# Editing a minibinder against a Paenibacillus universal stress protein

Our target was a nucleotide-binding UspA-family protein from Paenibacillus: MMSNKILAVIDSTSLSQQAIEIAFQVAQKKRTALDIVFCEHHHRSIFNFGFTMIASLSYSGYVPIDQYAAEDLLVIQAEDQDKLNQLQRDAVLAGIDASIFRVEGSPSPVIAELTEQYSYKLIVIGDRRVQRNRKRLFKHVRRKMEQSPRCPILIMQ

We started from this 69-residue minibinder: MIPKIKLNVSIEDIEKYIPVVNKYMEKYGKKVYVDIPPGAPEEYIDIVLLVIEILFEEIKKLLEEEEKQ

Co-folded model of the target and the binder:
């Protein structure tokens, strides 16, 4: 069955608020479901790698990474999670069927993957990495979307 | 001052609205880029028109707040 959803792609910057507001208003007025994808940045690949190793190797006896790095990761994740939890509550109050996902990865490949798997009728992007390099997004999306209908893409800057 | 958007406007007409939106939004340090693929179904075009309407309403509010200051 073809999905009539809206996709919002956000990060932790102020651009995400504008993208979210547009996505909410469109979803409300068109009575459509909304997928919100929070793309986590990987500036701290060692930090992110260590967190993944702890989760993956817990069943195999992995020794935890440096406690300072783990504590910083937990604080950052908690703050982002609080914002995402508030966003979910806002969606419920607005009567929007929203699904919120946290994804590790660069936004352009993530968007291309999602558009291959799902049919969106609008993609709203409030992510700084896409703002800086729209060509990379369109390379990934064009290559993937030959097999599915393309939808409009809005990029907030 | 804020243009009314007609229903069933063509994709070429939509592309004319985006520069107008950006003309006003750039006053407030904002800009939007819209990619509308060729041959988009009418439903997708209607959604872009809705987005443009939302953006113009935001611009209208910003202009009214500026005028009251």
């Amino acid at each position: 069955m073809m999905s009539n959803k809206i996709l919002a792609v956000i990060d932790s910057t102020s651009l995400s608020q504008q993208a979210i507001e547009i996505a909410f208003q469109v979803a409300q007025k068109k009575r459509t479901a909304l997928d919100i994808v929070f793309c986590e940045h990987h500036h701290r690949s060692i930090f992110n790698f260590g967190f993944t190793m702890i989760a993956s190797l817990s069943y195999s006896g992995y020794v935890p990474i440096d406690q300072y790095a783990a504590e910083d990761l937990l604080v950052i994740q908690a703050e982002d999670q609080d914002k995402l939890n508030q966003l979910q509550r806002d969606a419920v109050l607005a009567g929007i069927d929203a699904s919120i996902f946290r994804v590790e990865g660069s936004p352009s490949p993530v968007i291309a993957e999602l558009t291959e798997q799902y049919s969106y009728k609008l993609i709203v992007i409030g992510d700084r990495r896409v703002q800086r390099n729209r060509k990379r997004l369109f390379k990934h999306v064009r290559r993937k979307m030959e097999q599915s209908p393309r939808c409009p893409i809005l990029i907030m800057q | 001052m804020i243009p009314k958007i007609k229903l069933n406007v063509s994709i070429e007409d939509i592309e004319k609205y985006i520069p107008v939106v950006n003309k006003y939004m750039e006053k407030y340090g904002k800009k939007v880029y819209v990619d509308i693929p060729p041959g988009a179904p009418e439903e997708y075009i209607d959604i872009v028109l809705l987005v443009i309407e939302i953006l113009f309403e935001e611009i209208k509010k910003l202009l009214e707040e500026e005028e009251k200051q």

The binder's strand, residues 31–35, paired with the target's strand at I153–Q157. Its second helix lay across target I22, Q25, V26, L122 and L154, with one end near target K121 and the R150–P152 loop.

Every structure and every effect on binding here came from computation, not experiment. Each trial edited the best design so far, which we'll call the baseline.

## Trial 1: D35N/I54W

D35N/I54W left the binder a weaker one, by prediction. Strand residue 35 kept its backbone hydrogen bond to target I153 and its packing on F138. On the helix, tryptophan reached beyond target Q25 to E21 and I22, while binder Y44 lost target R150. The bulky ring may have shifted the helix, but neither edit was tested alone.

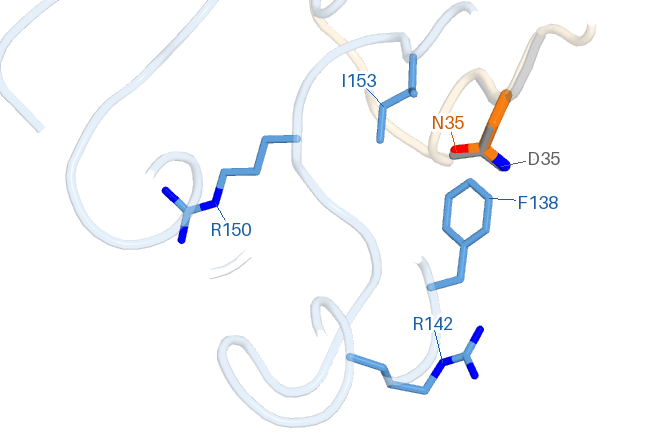
D35N near target F138 and I153, with the old side chain gray, the new one orange and target residues blue. Throughout, dashed lines are the polar contacts of just the one model drawn; a bond that most other predictions lack is treated as absent in the text.

## Trial 2: Y33E/D35Q/I47T

Predicted binding, given Y33E/D35Q/I47T, rose. On the strand, tyrosine had packed on target R134 and I155; glutamate formed a salt bridge with R134 and a hydrogen bond to Q157. Q35 preserved the aspartate's contacts. The smaller T47 kept only target L122, and binder Y44 gained target N4. Charge pairing plausibly helped, though the credit belonged to the set, which became the baseline.

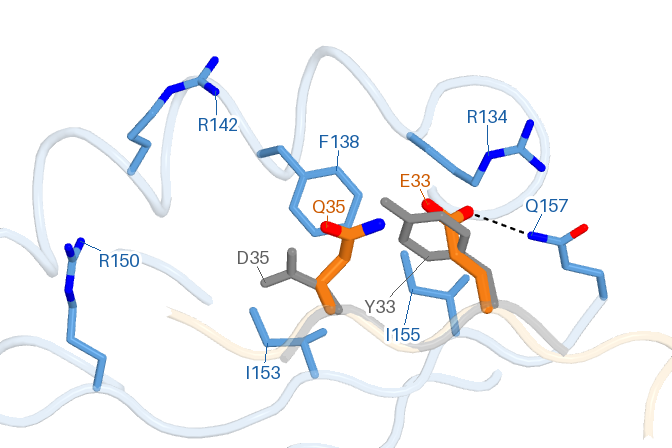
Y33E and D35Q with target R134, F138, I153, I155 and Q157.

## Trial 3: I54V/K61R

For the I54V/K61R variant, we expected binding on par with the baseline's. Valine, one carbon shorter, still packed on target Q25, and helix residue 61 had no lasting target contact in either form. We kept the baseline.

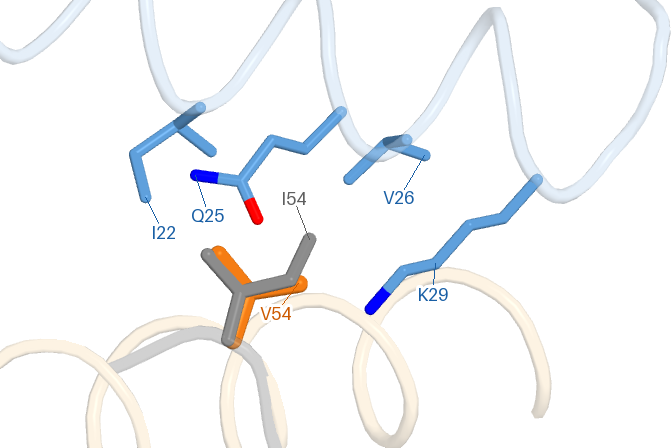
I54V with target I22, Q25, V26 and K29.

## Trial 4: V34L/E53K/I54V

V34L/E53K/I54V yielded a looser binder in the model. L34 still met target L154, V54 added target I22, and residue 53 stayed off the interface. However, binder V32 lost target L154, binder E33 lost its hydrogen bond to Q157, and binder E43 its salt bridge to K121. Since I54V had appeared in a tie, suspicion fell on the other edits; perhaps leucine crowded the strand.

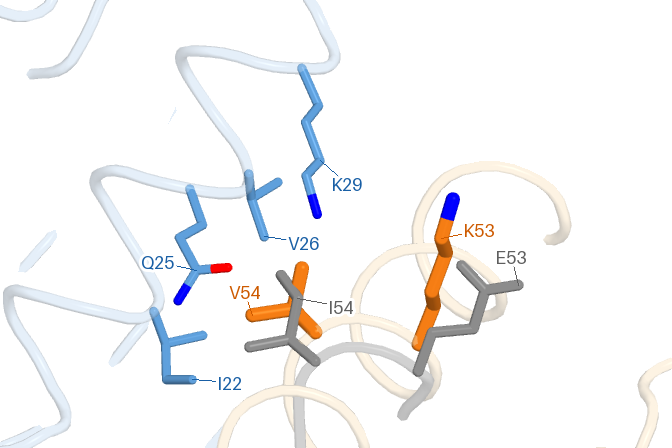
I54V and E53K with target I22, Q25, V26 and K29.

## Trial 5: A40D/V51I

Against the baseline, A40D/V51I likely lost on binding. Loop residue 40 gave up its glancing contact with target R150, and aspartate formed no salt bridge in return. I51 traded target I22 for L122, while binder V34 lost target L154 and binder E43 lost K121. The extra carbon may have disturbed a snug hydrophobic fit.

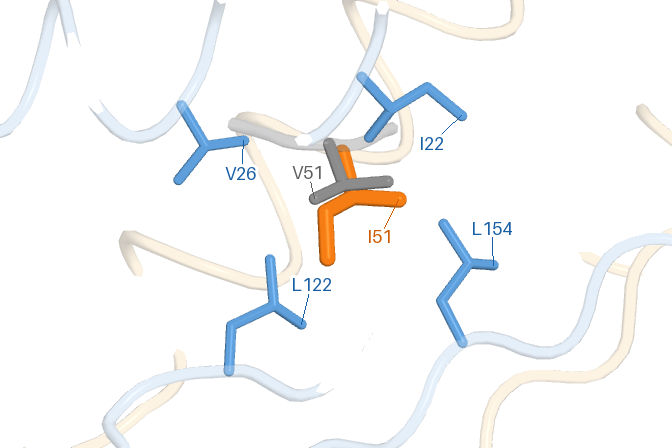
V51I among target I22, V26, L122 and L154.

## Trial 6: K31H/I54D

K31H/I54D left the binder much weaker in prediction, and no reliable complex emerged. Binder K31 had paired its backbone with target Q157, and I54 had rested on target Q25. A charge beside the hydrophobic helix face could be costly, but we had no trustworthy contacts to check.

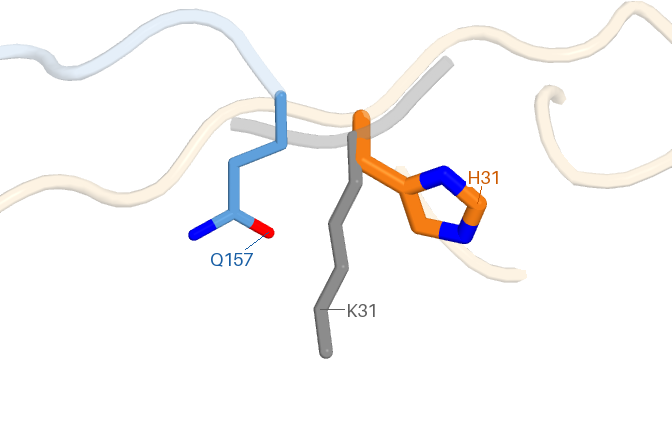
K31H beside target Q157.

## Trial 7: V32F/E33Y

Modelled binding, given V32F/E33Y, stayed level. F32 packed on target L154 and M156, as valine had. The restored tyrosine exchanged the salt bridge for packing on target R134, F138, I155 and Q157, keeping its backbone bond. Aromatic packing apparently could stand in for charge pairing, at least alongside F32. The baseline stood.

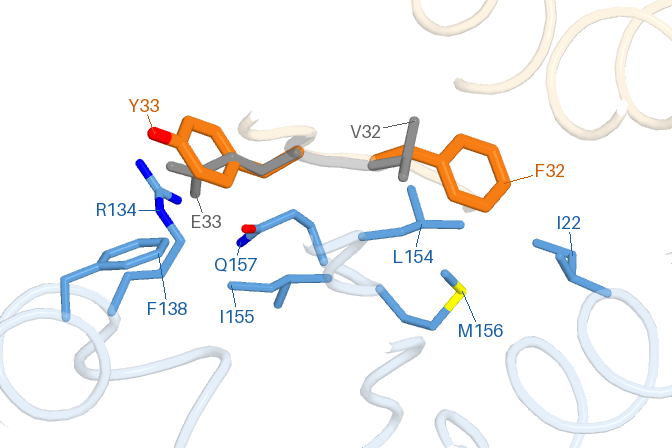
E33Y and V32F with target R134, F138 and L154–Q157.

## Trial 8: K31E/P41F/L50M

For K31E/P41F/L50M, we expected binding far weaker than the baseline's. E31 kept the backbone bond to target Q157, and M50 kept leucine's contacts with target V26, K29 and K30. Loop residue 41 no longer brushed target R150, and binder E43 and Y44 lost target K121 and N4, respectively. Removing proline may have loosened the entrance to the helix.

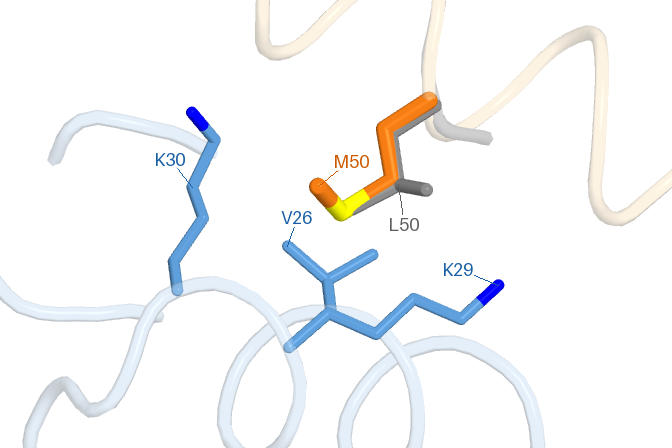
L50M against target V26, K29 and K30.

## Trial 9: Y44E/I54R

Y44E/I54R yielded a far looser predicted binder. Tyrosine had spanned target N4, K121 and R150–P152, hydrogen-bonding to N4. Glutamate lost N4 and R150 and made no salt bridge, despite the positive charges nearby. R54 added a hydrogen bond to target Q25, which did not rescue the pair. The site seemed to prefer a broad ring at 44.

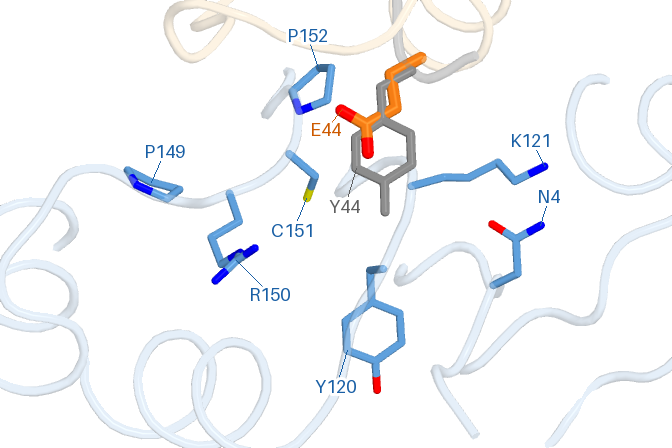
Y44E with target N4, K121 and P149–P152.

## Trial 10: K31E/V32I/A40G

Against the baseline, K31E/V32I/A40G likely lost heavily on binding. E31 and I32 retained the strand's contacts, while G40 lost its light touch on target R150. Elsewhere, binder E33, E43 and Y44 lost their polar links to target Q157, K121 and N4. Charge reversal at 31 or a floppier loop might have been responsible.

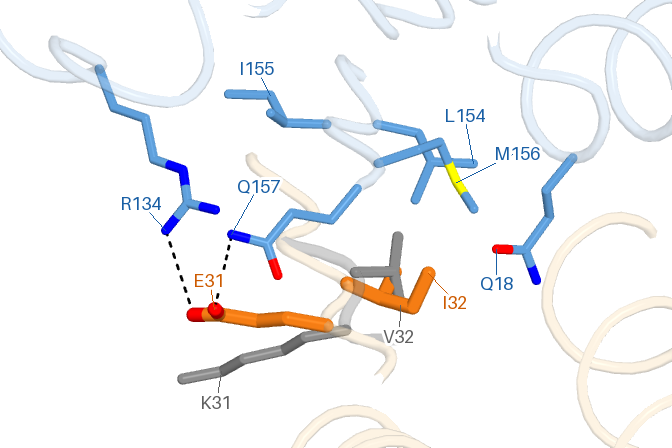
V32I and K31E with target L154–Q157.

## Trial 11: V32K/Y44D

V32K/Y44D left the binder far weaker by computation, without a dependable placement on the target. Lysine replaced a valine that had packed on target L154 and M156, and aspartate replaced the ring against the target's R150–P152 loop. Both put charge where packing had been, a plausible reason for the decline.

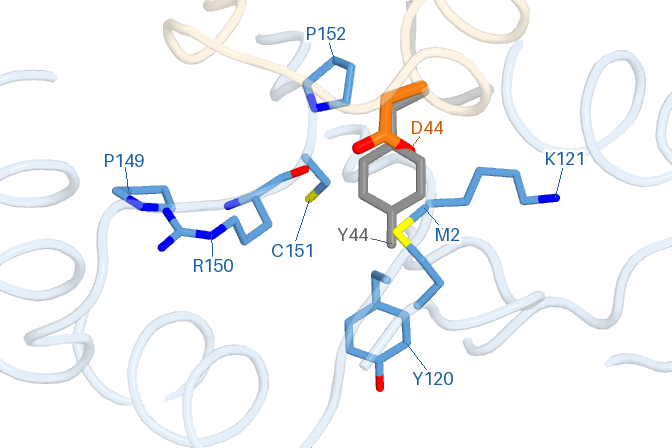
Y44D with target K121 and P149–P152.

## Trial 12: I36Q/P38I/E43M

Predicted binding, given I36Q/P38I/E43M, dropped sharply. Loop residues 36 and 38 lost faint contacts with target P152 and R150. Uncharged methionine could not keep the salt bridge to target K121, and binder Y44 came away from target N4. Both the lost charge and an altered loop could have contributed.

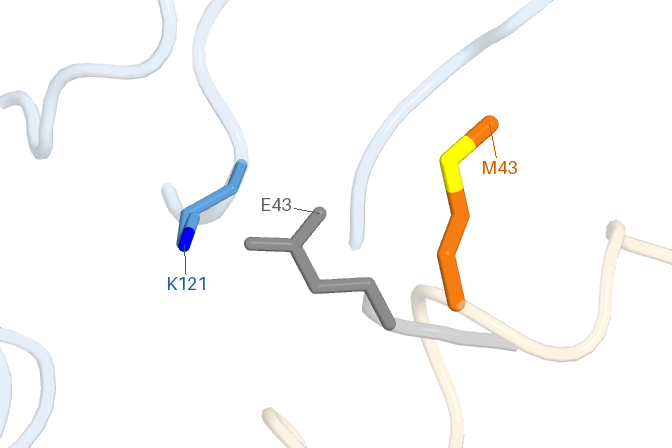
E43M near target K121.

## Trial 13: E33A/P41A/L50I

For E33A/P41A/L50I, we expected much weaker binding than the baseline's. A33 kept its backbone bond and touched target R134, but offered neither the salt bridge nor the hydrogen bond to Q157. I50 preserved leucine's contacts. As in trial 8, replacing binder P41 coincided with losing the salt bridge to target K121, hinting that proline shaped this region.

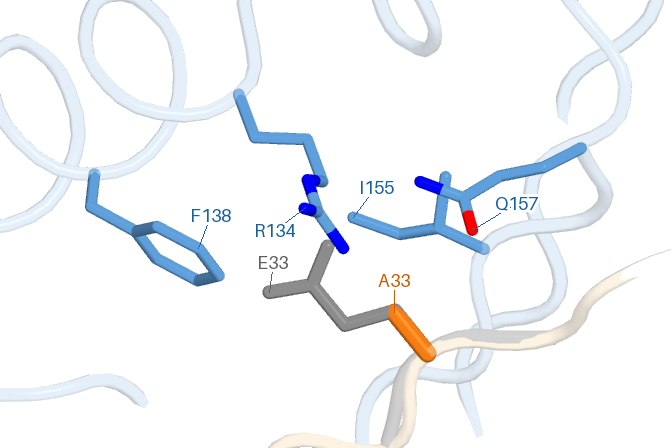
E33A with target R134, F138, I155 and Q157.

## Trial 14: V9A/K61R

V9A/K61R yielded a tighter binder in the model and became the baseline. Neither loop residue 9 nor helix residue 61 held a target contact, before or after. Binder E58 no longer sat close to the like-charged target E21, while binder V51 lost target L154. The contacts didn't clearly explain the gain.

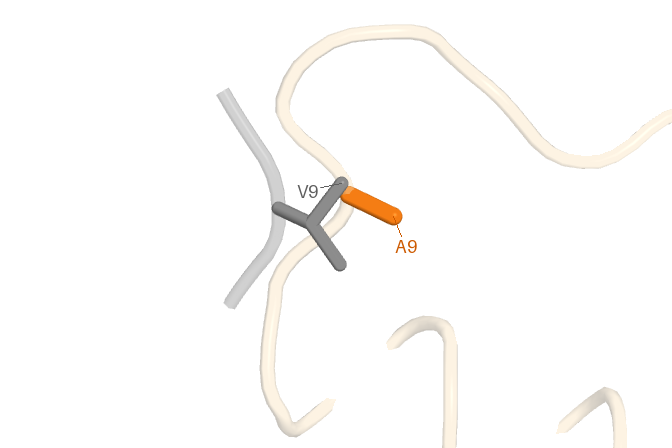
V9A, with no target residue close enough to draw.

## Trial 15: K31N/V34D/P37G

Against this baseline, K31N/V34D/P37G likely lost by a wide margin, and gave no credible bound structure. Binder K31 had paired with target Q157, V34 had covered L154, and P37 had nestled against P149–P152. Burying an aspartate and swapping rigid proline for glycine were both plausible liabilities.

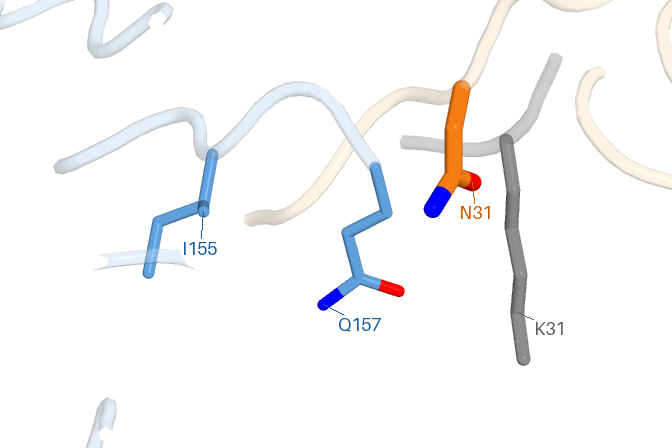
K31N, laid onto the earlier design's pose, with target I155 and Q157.

## Trial 16: F56H/E58Y

F56H/E58Y left the binder about equally good, by prediction. Helix residue 56 stayed clear of the target. Y58 gained a hydrogen bond to target Q18, and binder V51 regained target L154, but these brought no clear benefit, so the baseline stayed.

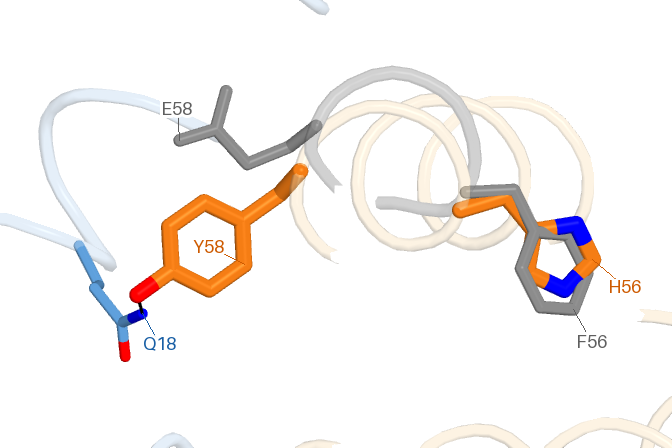
E58Y and F56H with target Q18.

## The final design

The best design came from trial 14. It carried V9A/Y33E/D35Q/I47T/K61R, had a confidently modelled interface, and was predicted to bind far better than the start.

Its sequence was: MIPKIKLNASIEDIEKYIPVVNKYMEKYGKKVEVQIPPGAPEEYIDTVLLVIEILFEEIKRLLEEEEKQ

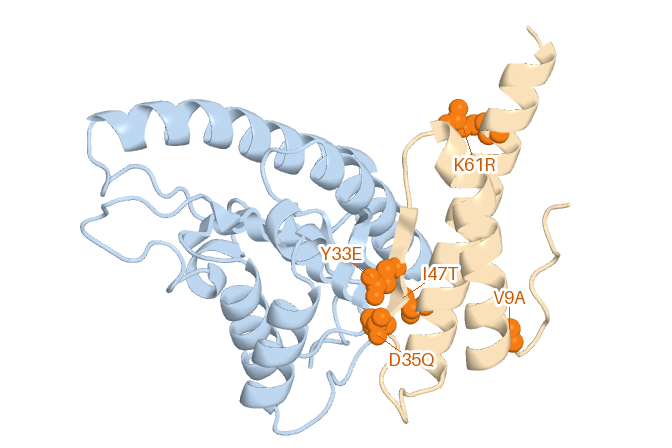
The final complex, with the target pale blue, the binder pale orange and side chains that differ from the start as orange spheres.

## What this target wanted

Because edits came in groups, these preferences were inferences. The predictions favored a binder strand whose backbone paired with target I153, I155 and Q157. On it, they favored hydrophobic side chains at 32 and 34 over target L154, and glutamate at 33 facing target R134, or tyrosine alongside F32. Every variant replacing binder K31 fared far worse, though its contacts didn't show why.

Further along the binder, they favored P37 and Y44 against the target's P149–P152 loop, and E43 paired with target K121. Every modelled complex that lost that salt bridge fared worse. The helix did best with threonine at 47, leucine at 50, valine at 51 and isoleucine or valine at 54, facing the target's I22–K30 helix and L122.

The predictions disfavored designs that put charge at binder positions 32, 34, 44 or 54, or replaced the loop prolines at 37, 38 and 41. Extra contacts alone, such as those from W54 or Y58, did not ensure stronger predicted binding.